# Mutations in a nanobody directed at a Legionellaceae IraD/Gp25-like protein

A helix-borne phenylalanine was the most distinctive residue of the site examined on the target, an IraD/Gp25-like domain-containing protein from Legionellaceae. All structures and effects on binding were computed, and none was measured.

Target sequence: MRKERLTERVRRYARQGALLSARLDSSILIESVRSHIEKILSTRQGSVPIDKEYGLSELPMLVEDYSFAYQDELRTHLEETILRYEPRLGSVQVSKILIDPSQQIITCNIAGQLNKSFDSLDVYFTTILTSKGRVLVTL

Starting nanobody (VHH): EVQLVESGGGLVQPGGSLTLSCAASGFTFPPEQMAWYRQAPGKKRELVAYILIYGSAAYMKSVKGRFTISRDNAKNSVYLQMNSLRAEDTAVYYCAAPDEDVRKSYWGQGTLVTVSS

Co-folded model of the target and the binder:
């Protein structure tokens, strides 16, 4: 069995550097952030043994829990969770929370700015959260 | 400049009916959601019903089947039809809509509904 030599590793890193430049394309970076936010929000809080705060708390679907005060709490919870677990974001704002009891979904908009290491790019996503725990984050 | 103005409150007998109206002004487009809340003396303000811009609606358990929320987007108005009124429905009723871009809501001044013999 042949082990990778230093010269072969250097060539692999140079090729990866060219691929990294292509991956710094803003669309690739934004898709990676979108996908990671989707994963964070799709994970039930408490289900990760080493970090019980990771993920999203259970979303109630009772009318008493659809108050504007609850929507404000949900907005804060989403913002804090995303910022805590997506380190590429320097800021995030969640807006337009709509709770639709007939479809049993919650929709909202996510707007944010990547931190300086990623050129402070603006990102915008639309989010659908379902009662079954599925989360869809789209551009 | 946003204003919500409720009307239609009054004194009504148990088992009676009443229609509340809320006129909204100062919005560029109809709000995505609007709601009725109520506050009885000594109690916290509670959500009664809400309605989305395309008519999907939800009600608190104690009023479901008796109350109907509706809206007229052309007039920026929301209504609450209250039937089979009970003494426990006595409260000040408030029309409300959230501000989509900030963590605040717009509220009307309230209209009093008294259900008494």
């Amino acid at each position: 069995m042949r082990k990778e030599r230093l010269t072969e590793r250097v060539r692999r890193y140079a090729r990866q550097g060219a691929l990294l430049s292509a991956r710094l394309d803003s669309s690739i970076l934004i898709e990676s952030v979108r996908s990671h936010i989707e994963k964070i929000l799709s994970t039930r809080q408490g289900s990760v043994p080493i970090d019980k705060e990771y993920g999203l708390s259970e979303l109630p679907m009772l009318v008493e829990d659809y108050s504007f005060a609850y929507q404000d709490e949900l907005r804060t919870h989403l913002e804090e969770t995303i910022l805590r677990y997506e380190p590429r974001l320097g800021s995030v704002q969640v807006s337009k929370i709509l709770i639709d009891p007939s479809q049993q979904i919650i929709t909202c908009n996510i707007a944010g700015q990547l931190n300086k290491s990623f050129d402070s790019l603006d990102v915008y996503f639309t989010t659908i959260l379902t009662s079954k725990g599925r989360v869809l984050v789209t551009l | 400049e946003v204003q919500l103005v409720e009307s239609g409150g009054g004194l009504v007998q148990p088992g009676g009916s009443l229609t509340l109206s809320c006129a909204a002004s100062g919005f560029t487009f109809p709000p995505e959601q609007m709601a009725w809340y109520r506050q009885a003396p000594g109690k916290k303000r509670e959500l009664v019903a809400y309605i989305l811009i395309y008519g999907s609606a939800a009600y608190m358990k104690s009023v479901k089947g008796r109350f109907t929320i509706s809206r007229d987007n052309a007039k920026n108005s929301v209504y609450l039809q209250m039937n089979s009124l009970r003494a426990e429905d006595t409260a000040v009723y408030y029309c409300a809509a959230p501000d989509e871009d900030v963590r605040k809501s717009y509220w009307g001044q309230g209209t009093l509904v008294t259900v008494s013999s």

Numbering is sequential along each chain and follows no antibody scheme. Initially, binder residues Q33, A35, Y37, A96 and P98 surrounded that phenylalanine, target F68, while CDR2 lay along target I99 to S102. Each candidate was made from, and compared with, the best design so far, termed the incumbent.

## 1. E32→W

Per the model, E32→W in CDR1 probably impaired recognition of the target severely. The glutamate had rested against target L98, whereas the variant could not be placed reliably. The bulky indole may not have fitted there.

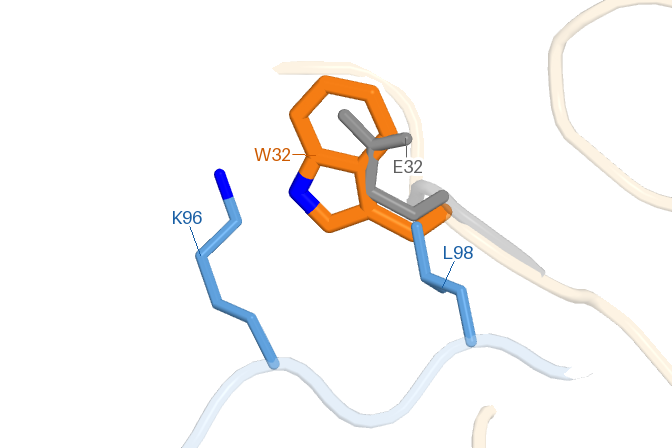
E32→W overlaid on the earlier pose, with the old side chain in gray, the new one in orange and target K96 and L98 in blue. Here and below, any dashes link polar atoms that lie close in one sampled model; the description keeps to bonds found in a majority of the models.

## 2. Y50→W and S105→I

The Y50→W, S105→I variant was predicted to be a far weaker binder than the incumbent. In CDR2, Y50 had contacted target Y66 and P101 and hydrogen-bonded to the I99 backbone; in CDR3, S105 had grazed target F68. No dependable complex emerged. Losing the tyrosine hydroxyl was a plausible cause, but neither mutation was tested alone.

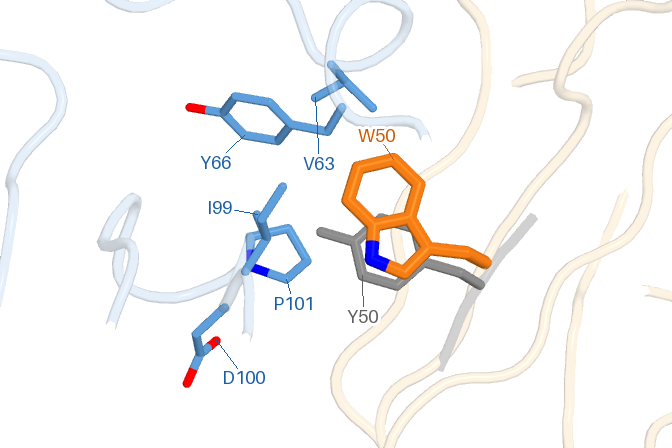
Y50→W with target V63, Y66, I99, D100 and P101.

## 3. A57→T

For A57→T in CDR2, the predicted outcome was a gain of affinity, and this candidate became the incumbent. Both side chains merely brushed target P101, so local contacts did not explain the gain. Elsewhere, binder E100 acquired a salt bridge to target K96, which may have contributed.

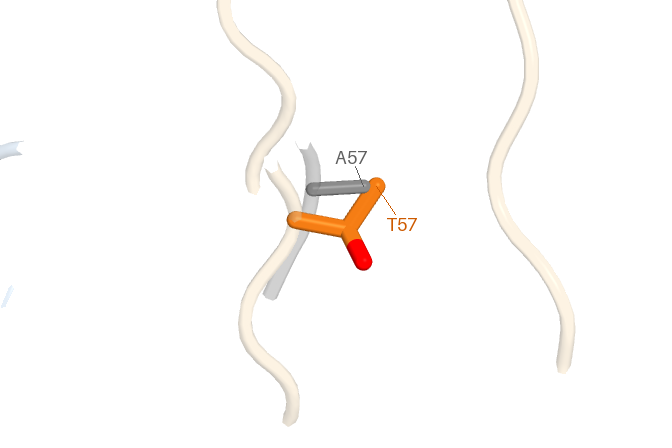
A57→T, with no target residue near enough to be drawn.

## 4. V102→N

Carrying V102→N in CDR3, the nanobody was expected to bind much like the incumbent, which was retained. Valine had leaned on target F68 and Q71; asparagine only skimmed Q71, R75 and S95 to I97. Binder Y50 also lost its contact with target P101. The valine's nonpolar packing thus seemed dispensable in this background.

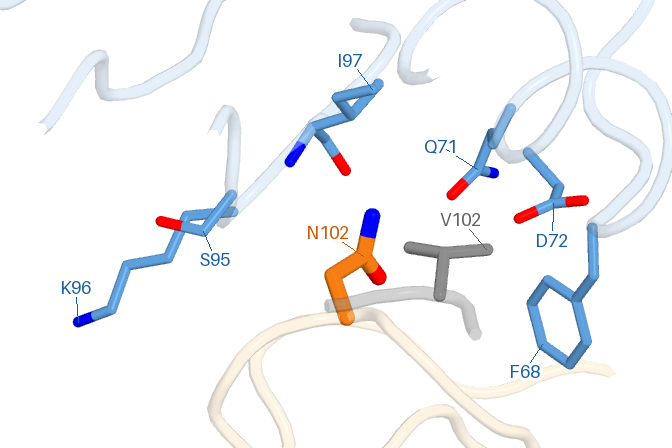
V102→N with target F68, Q71, D72 and S95 to I97.

## 5. L52→K and A96→I

The net prediction for L52→K with A96→I was much poorer binding. L52 in CDR2 had adjoined target D100, and A96 in CDR3 had met target F68. Although lysine could in principle pair with the aspartate, the binding mode became uncertain. Isoleucine may have crowded F68, but the two effects could not be separated.

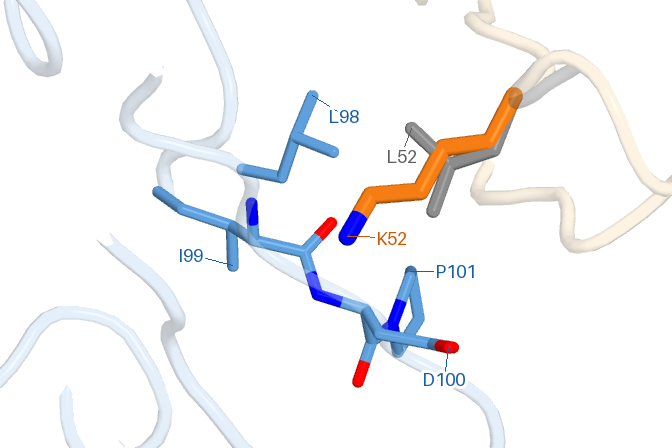
L52→K overlaid on the earlier pose, with target L98 to P101.

## 6. E32→Y

Taken on its own, E32→Y appeared to disfavor modelled binding strongly. The glutamate had contacted target L98, and the variant had no trustworthy placement. As with tryptophan, a large aromatic ring seemed ill suited to this CDR1 position.

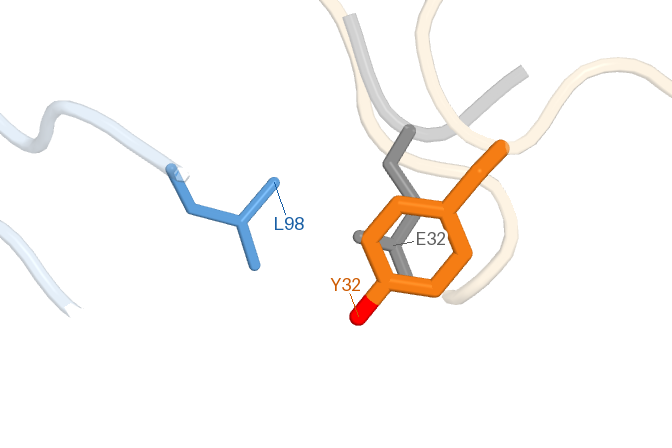
E32→Y with target L98.

## 7. A35→R

According to the model, A35→R in CDR1 probably caused a large loss of recognition. The alanine's methyl group had sat against target F68, and no reliable complex was obtained with arginine. A long, charged side chain presumably intruded on the space for the phenyl ring.

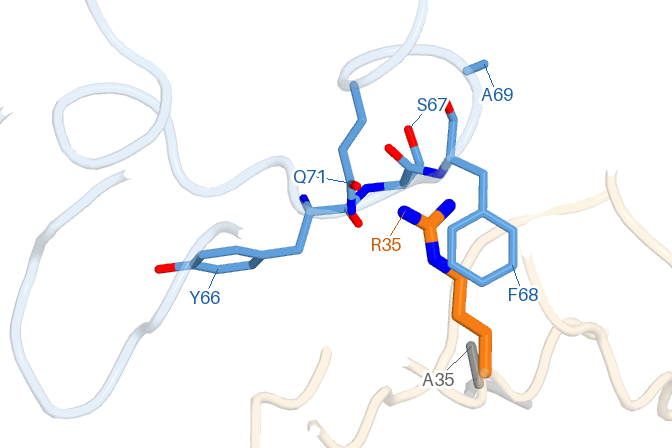
A35→R overlaid on the earlier pose, with target Y66 to A69 and Q71.

## 8. P98→E

The P98→E variant was computed to be a weaker binder than the incumbent. Like proline, glutamate at this CDR3 position touched target F68, but it brought negative charge near target D72, probably causing repulsion. Binder E100 lost its backbone hydrogen bond and salt bridge to target K96, and binder A35 lost contact with F68. New links from binder D101 to target K96 and from binder R103 to the target V94 backbone apparently did not compensate.

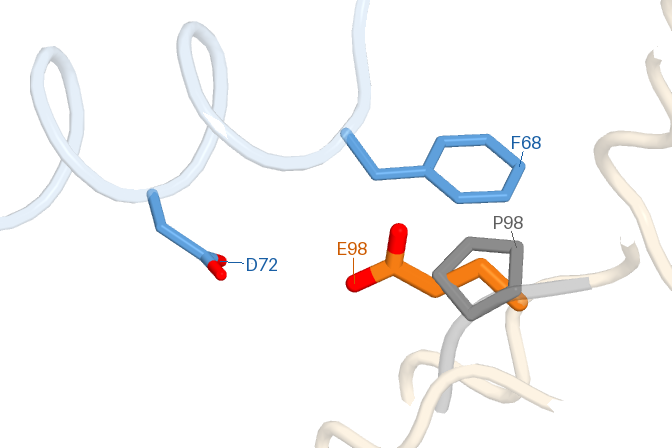
P98→E with target F68 and D72.

## 9. L52→Y

For L52→Y in CDR2, the predicted outcome was a large loss of affinity. Leucine had lain against target D100, while the variant's contacts could not be assigned with confidence. The longer, rigid side chain may have been hard to accommodate beside this target strand.

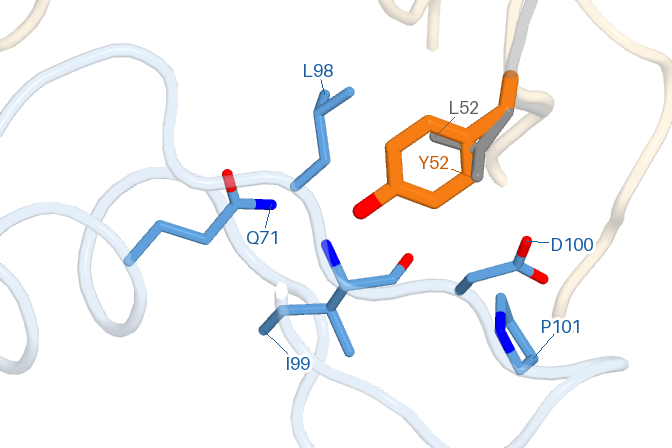
L52→Y overlaid on the earlier pose, with target Q71 and L98 to P101.

## 10. S56→Y and E100→D

Carrying S56→Y and E100→D, the nanobody was expected to bind far worse than the incumbent. S56 in CDR2 had hydrogen-bonded to target D100 and S102. E100 in CDR3 had held target K96 through packing, a backbone hydrogen bond and a salt bridge. The variant lacked a convincing pose; the tyrosine's bulk, the aspartate's shorter reach or both could have been responsible.

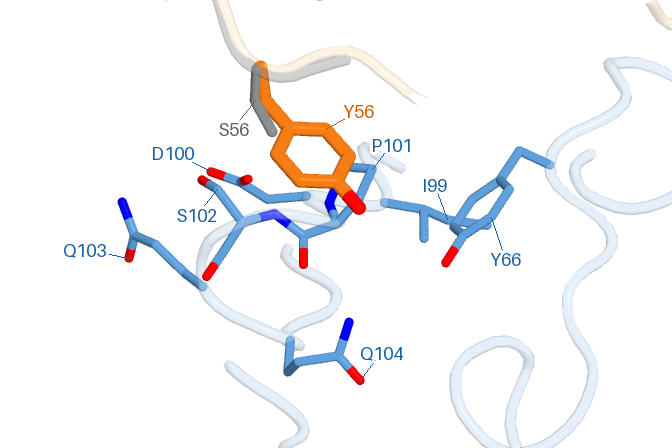
S56→Y overlaid on the earlier pose, with target Y66 and I99 to Q104.

## 11. P98→M

The computed verdict on P98→M was much poorer binding. Methionine preserved the contact with target F68, which binder S105 now also met. However, binder V102 left F68, binder E100 lost its salt bridge to target K96, and the binder D101 backbone lost its hydrogen bond to target R75. Since both glutamate and methionine disturbed neighboring contacts, proline probably helped to shape CDR3.

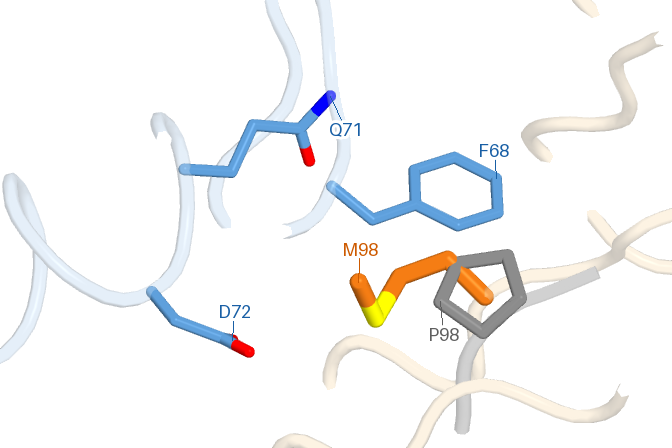
P98→M with target F68, Q71 and D72.

## 12. E32→L and A58→Y

Taken together, E32→L and A58→Y appeared to favor binding in the model, and both joined A57→T in the new incumbent. In CDR1, L32 lay against target K96, whereas glutamate had met L98. In CDR2, Y58 kept the alanine's partners, target Y66 and P101, plausibly offering their rings a broader surface.

Binder Y54 gained packing and a hydrogen bond with target D100. Meanwhile, binder Q33 lost its contacts with target I97 and L98, and binder L47 parted from target S67. The improvement could not be assigned to either mutation alone.

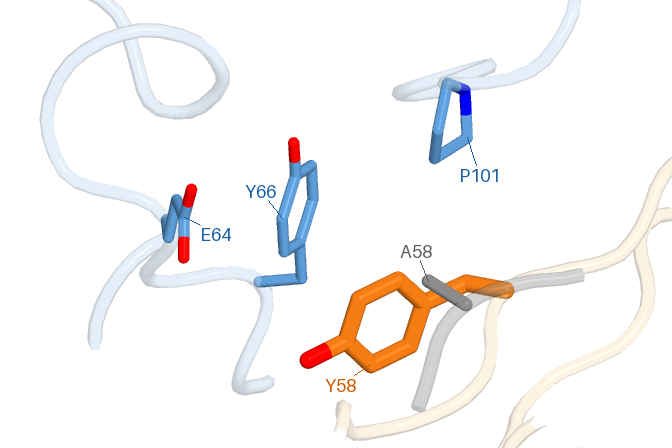
A58→Y with target E64, Y66 and P101.

## 13. S56→N and R103→Q

Per the model, S56→N with R103→Q probably impaired recognition severely. In CDR2, N56 kept the serine's hydrogen bond to target D100, pressed against that residue and also bonded to target S102. In CDR3, Q103 stayed against target R75 without the arginine's like charge. These changes looked benign, but binder Y54 lost its packing and hydrogen bond with D100. Asparagine may have displaced it, although neither mutation was isolated.

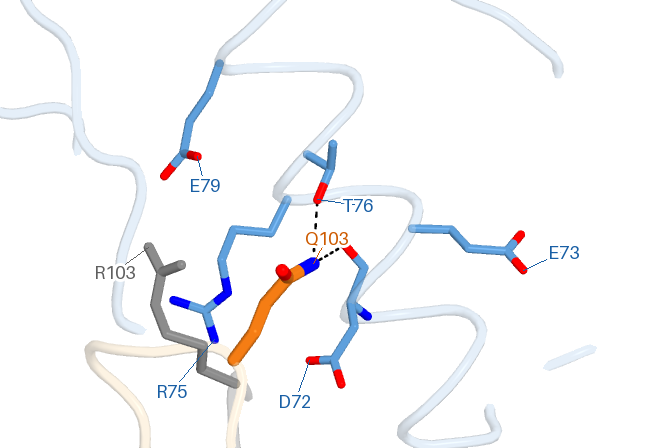
R103→Q with target D72, E73, R75, T76 and E79.

## 14. Y58→F

The Y58→F variant was essentially no different from the incumbent in predicted binding, and tyrosine was kept. Either ring at this CDR2 position rested on target Y66 and P101, suggesting that the hydroxyl contributed little.

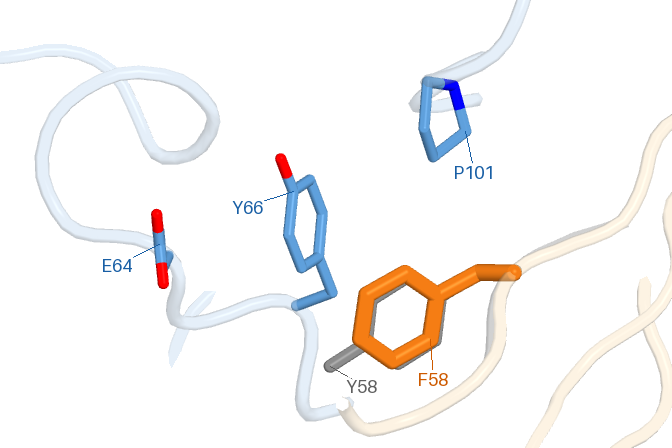
Y58→F with target E64, Y66 and P101.

## 15. Y54→R and V102→T

For Y54→R with V102→T, the predicted outcome was a loss of affinity. Y54 in CDR2 had engaged target D100, and V102 in CDR3 had met target F68, Q71 and D72. Neither replacement made a persistent contact, even though arginine complemented the aspartate's charge. Binder Q33 and S56 regained hydrogen bonds, but binder L52 and D101 lost contacts with target L98 and R75, respectively. The earlier tolerance of V102→N pointed tentatively to position 54, though both the substitution and the background differed.

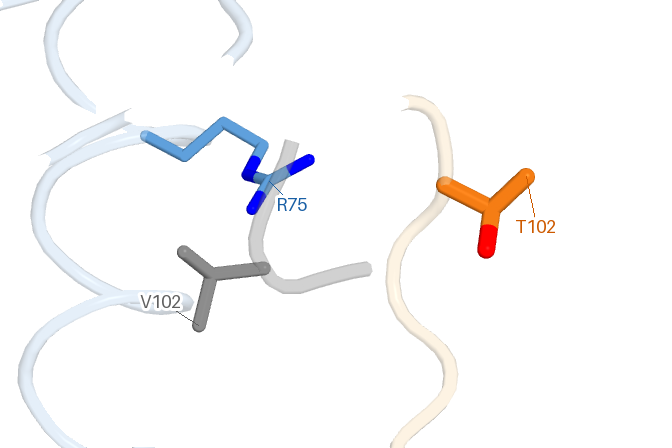
V102→T with target R75, the old binder overlaid on the new pose.

## 16. Q33→K

Carrying Q33→K in CDR1, the nanobody was expected to bind far worse than the incumbent. Glutamine had flanked target F68 and hydrogen-bonded to target Q71; the variant could not be positioned with confidence. Lysine's side chain cannot accept a hydrogen bond, and its charge may have been costly to bury.

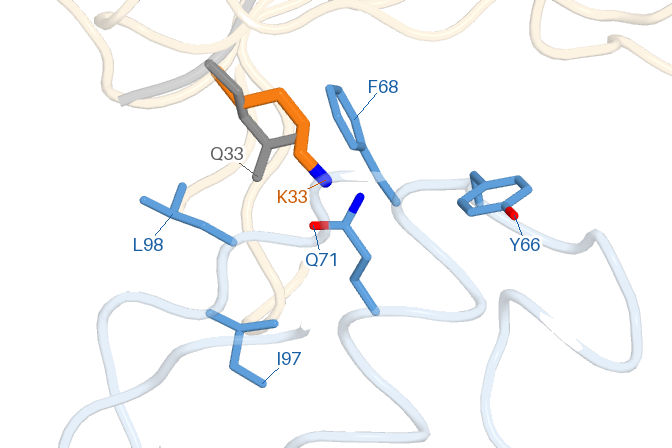
Q33→K overlaid on the earlier pose, with target Y66, F68, Q71, I97 and L98.

## 17. Y54→R and P98→A

The net prediction for Y54→R with P98→A was much poorer binding. The pair removed the tyrosine bonded to target D100 and the proline beside target F68, and no credible complex resulted. Added CDR3 flexibility would be consistent with the other replacements of P98, but Y54→R could also have contributed.

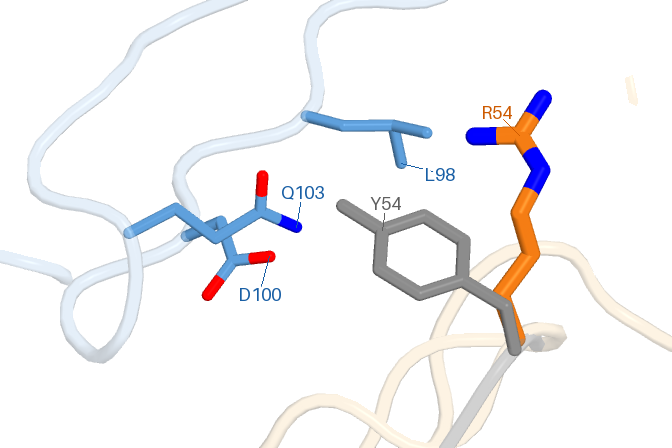
Y54→R overlaid on the earlier pose, with target L98, D100 and Q103.

## Final design and the target's preferences

The best design was candidate 12, which carried E32→L, A57→T and A58→Y and was predicted to bind far better than the starting nanobody.

Final sequence: EVQLVESGGGLVQPGGSLTLSCAASGFTFPPLQMAWYRQAPGKKRELVAYILIYGSTYYMKSVKGRFTISRDNAKNSVYLQMNSLRAEDTAVYYCAAPDEDVRKSYWGQGTLVTVSS

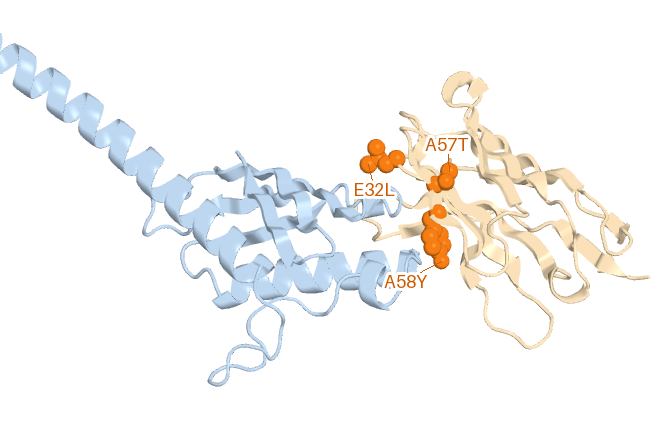
The whole final complex, with the target in pale blue, the binder in pale orange and side chains that differ from the start as orange spheres.

The predictions favored a close-fitting pocket around target F68, built from binder Q33, Y37, the small A35 and A96, and the rigid P98. Beside target D100, they favored a CDR2 with aliphatic L52 and the hydrogen-bonding Y54 and S56, followed by threonine at 57. Binder Y50 and E100 supplied hydrogen bonds to the target backbone. Leucine at binder position 32, against target K96, was favored in combination with a ring at 58, where tyrosine and phenylalanine suited target Y66 and P101 about equally.

The predictions argued against large aromatics at binder positions 32 and 52, long cationic side chains at 33 and 35, and replacement of P98. Binder Y50, Y54, S56, A96, E100 and R103 were changed only in pairs, all unfavorable, so the case for preserving each was more tentative.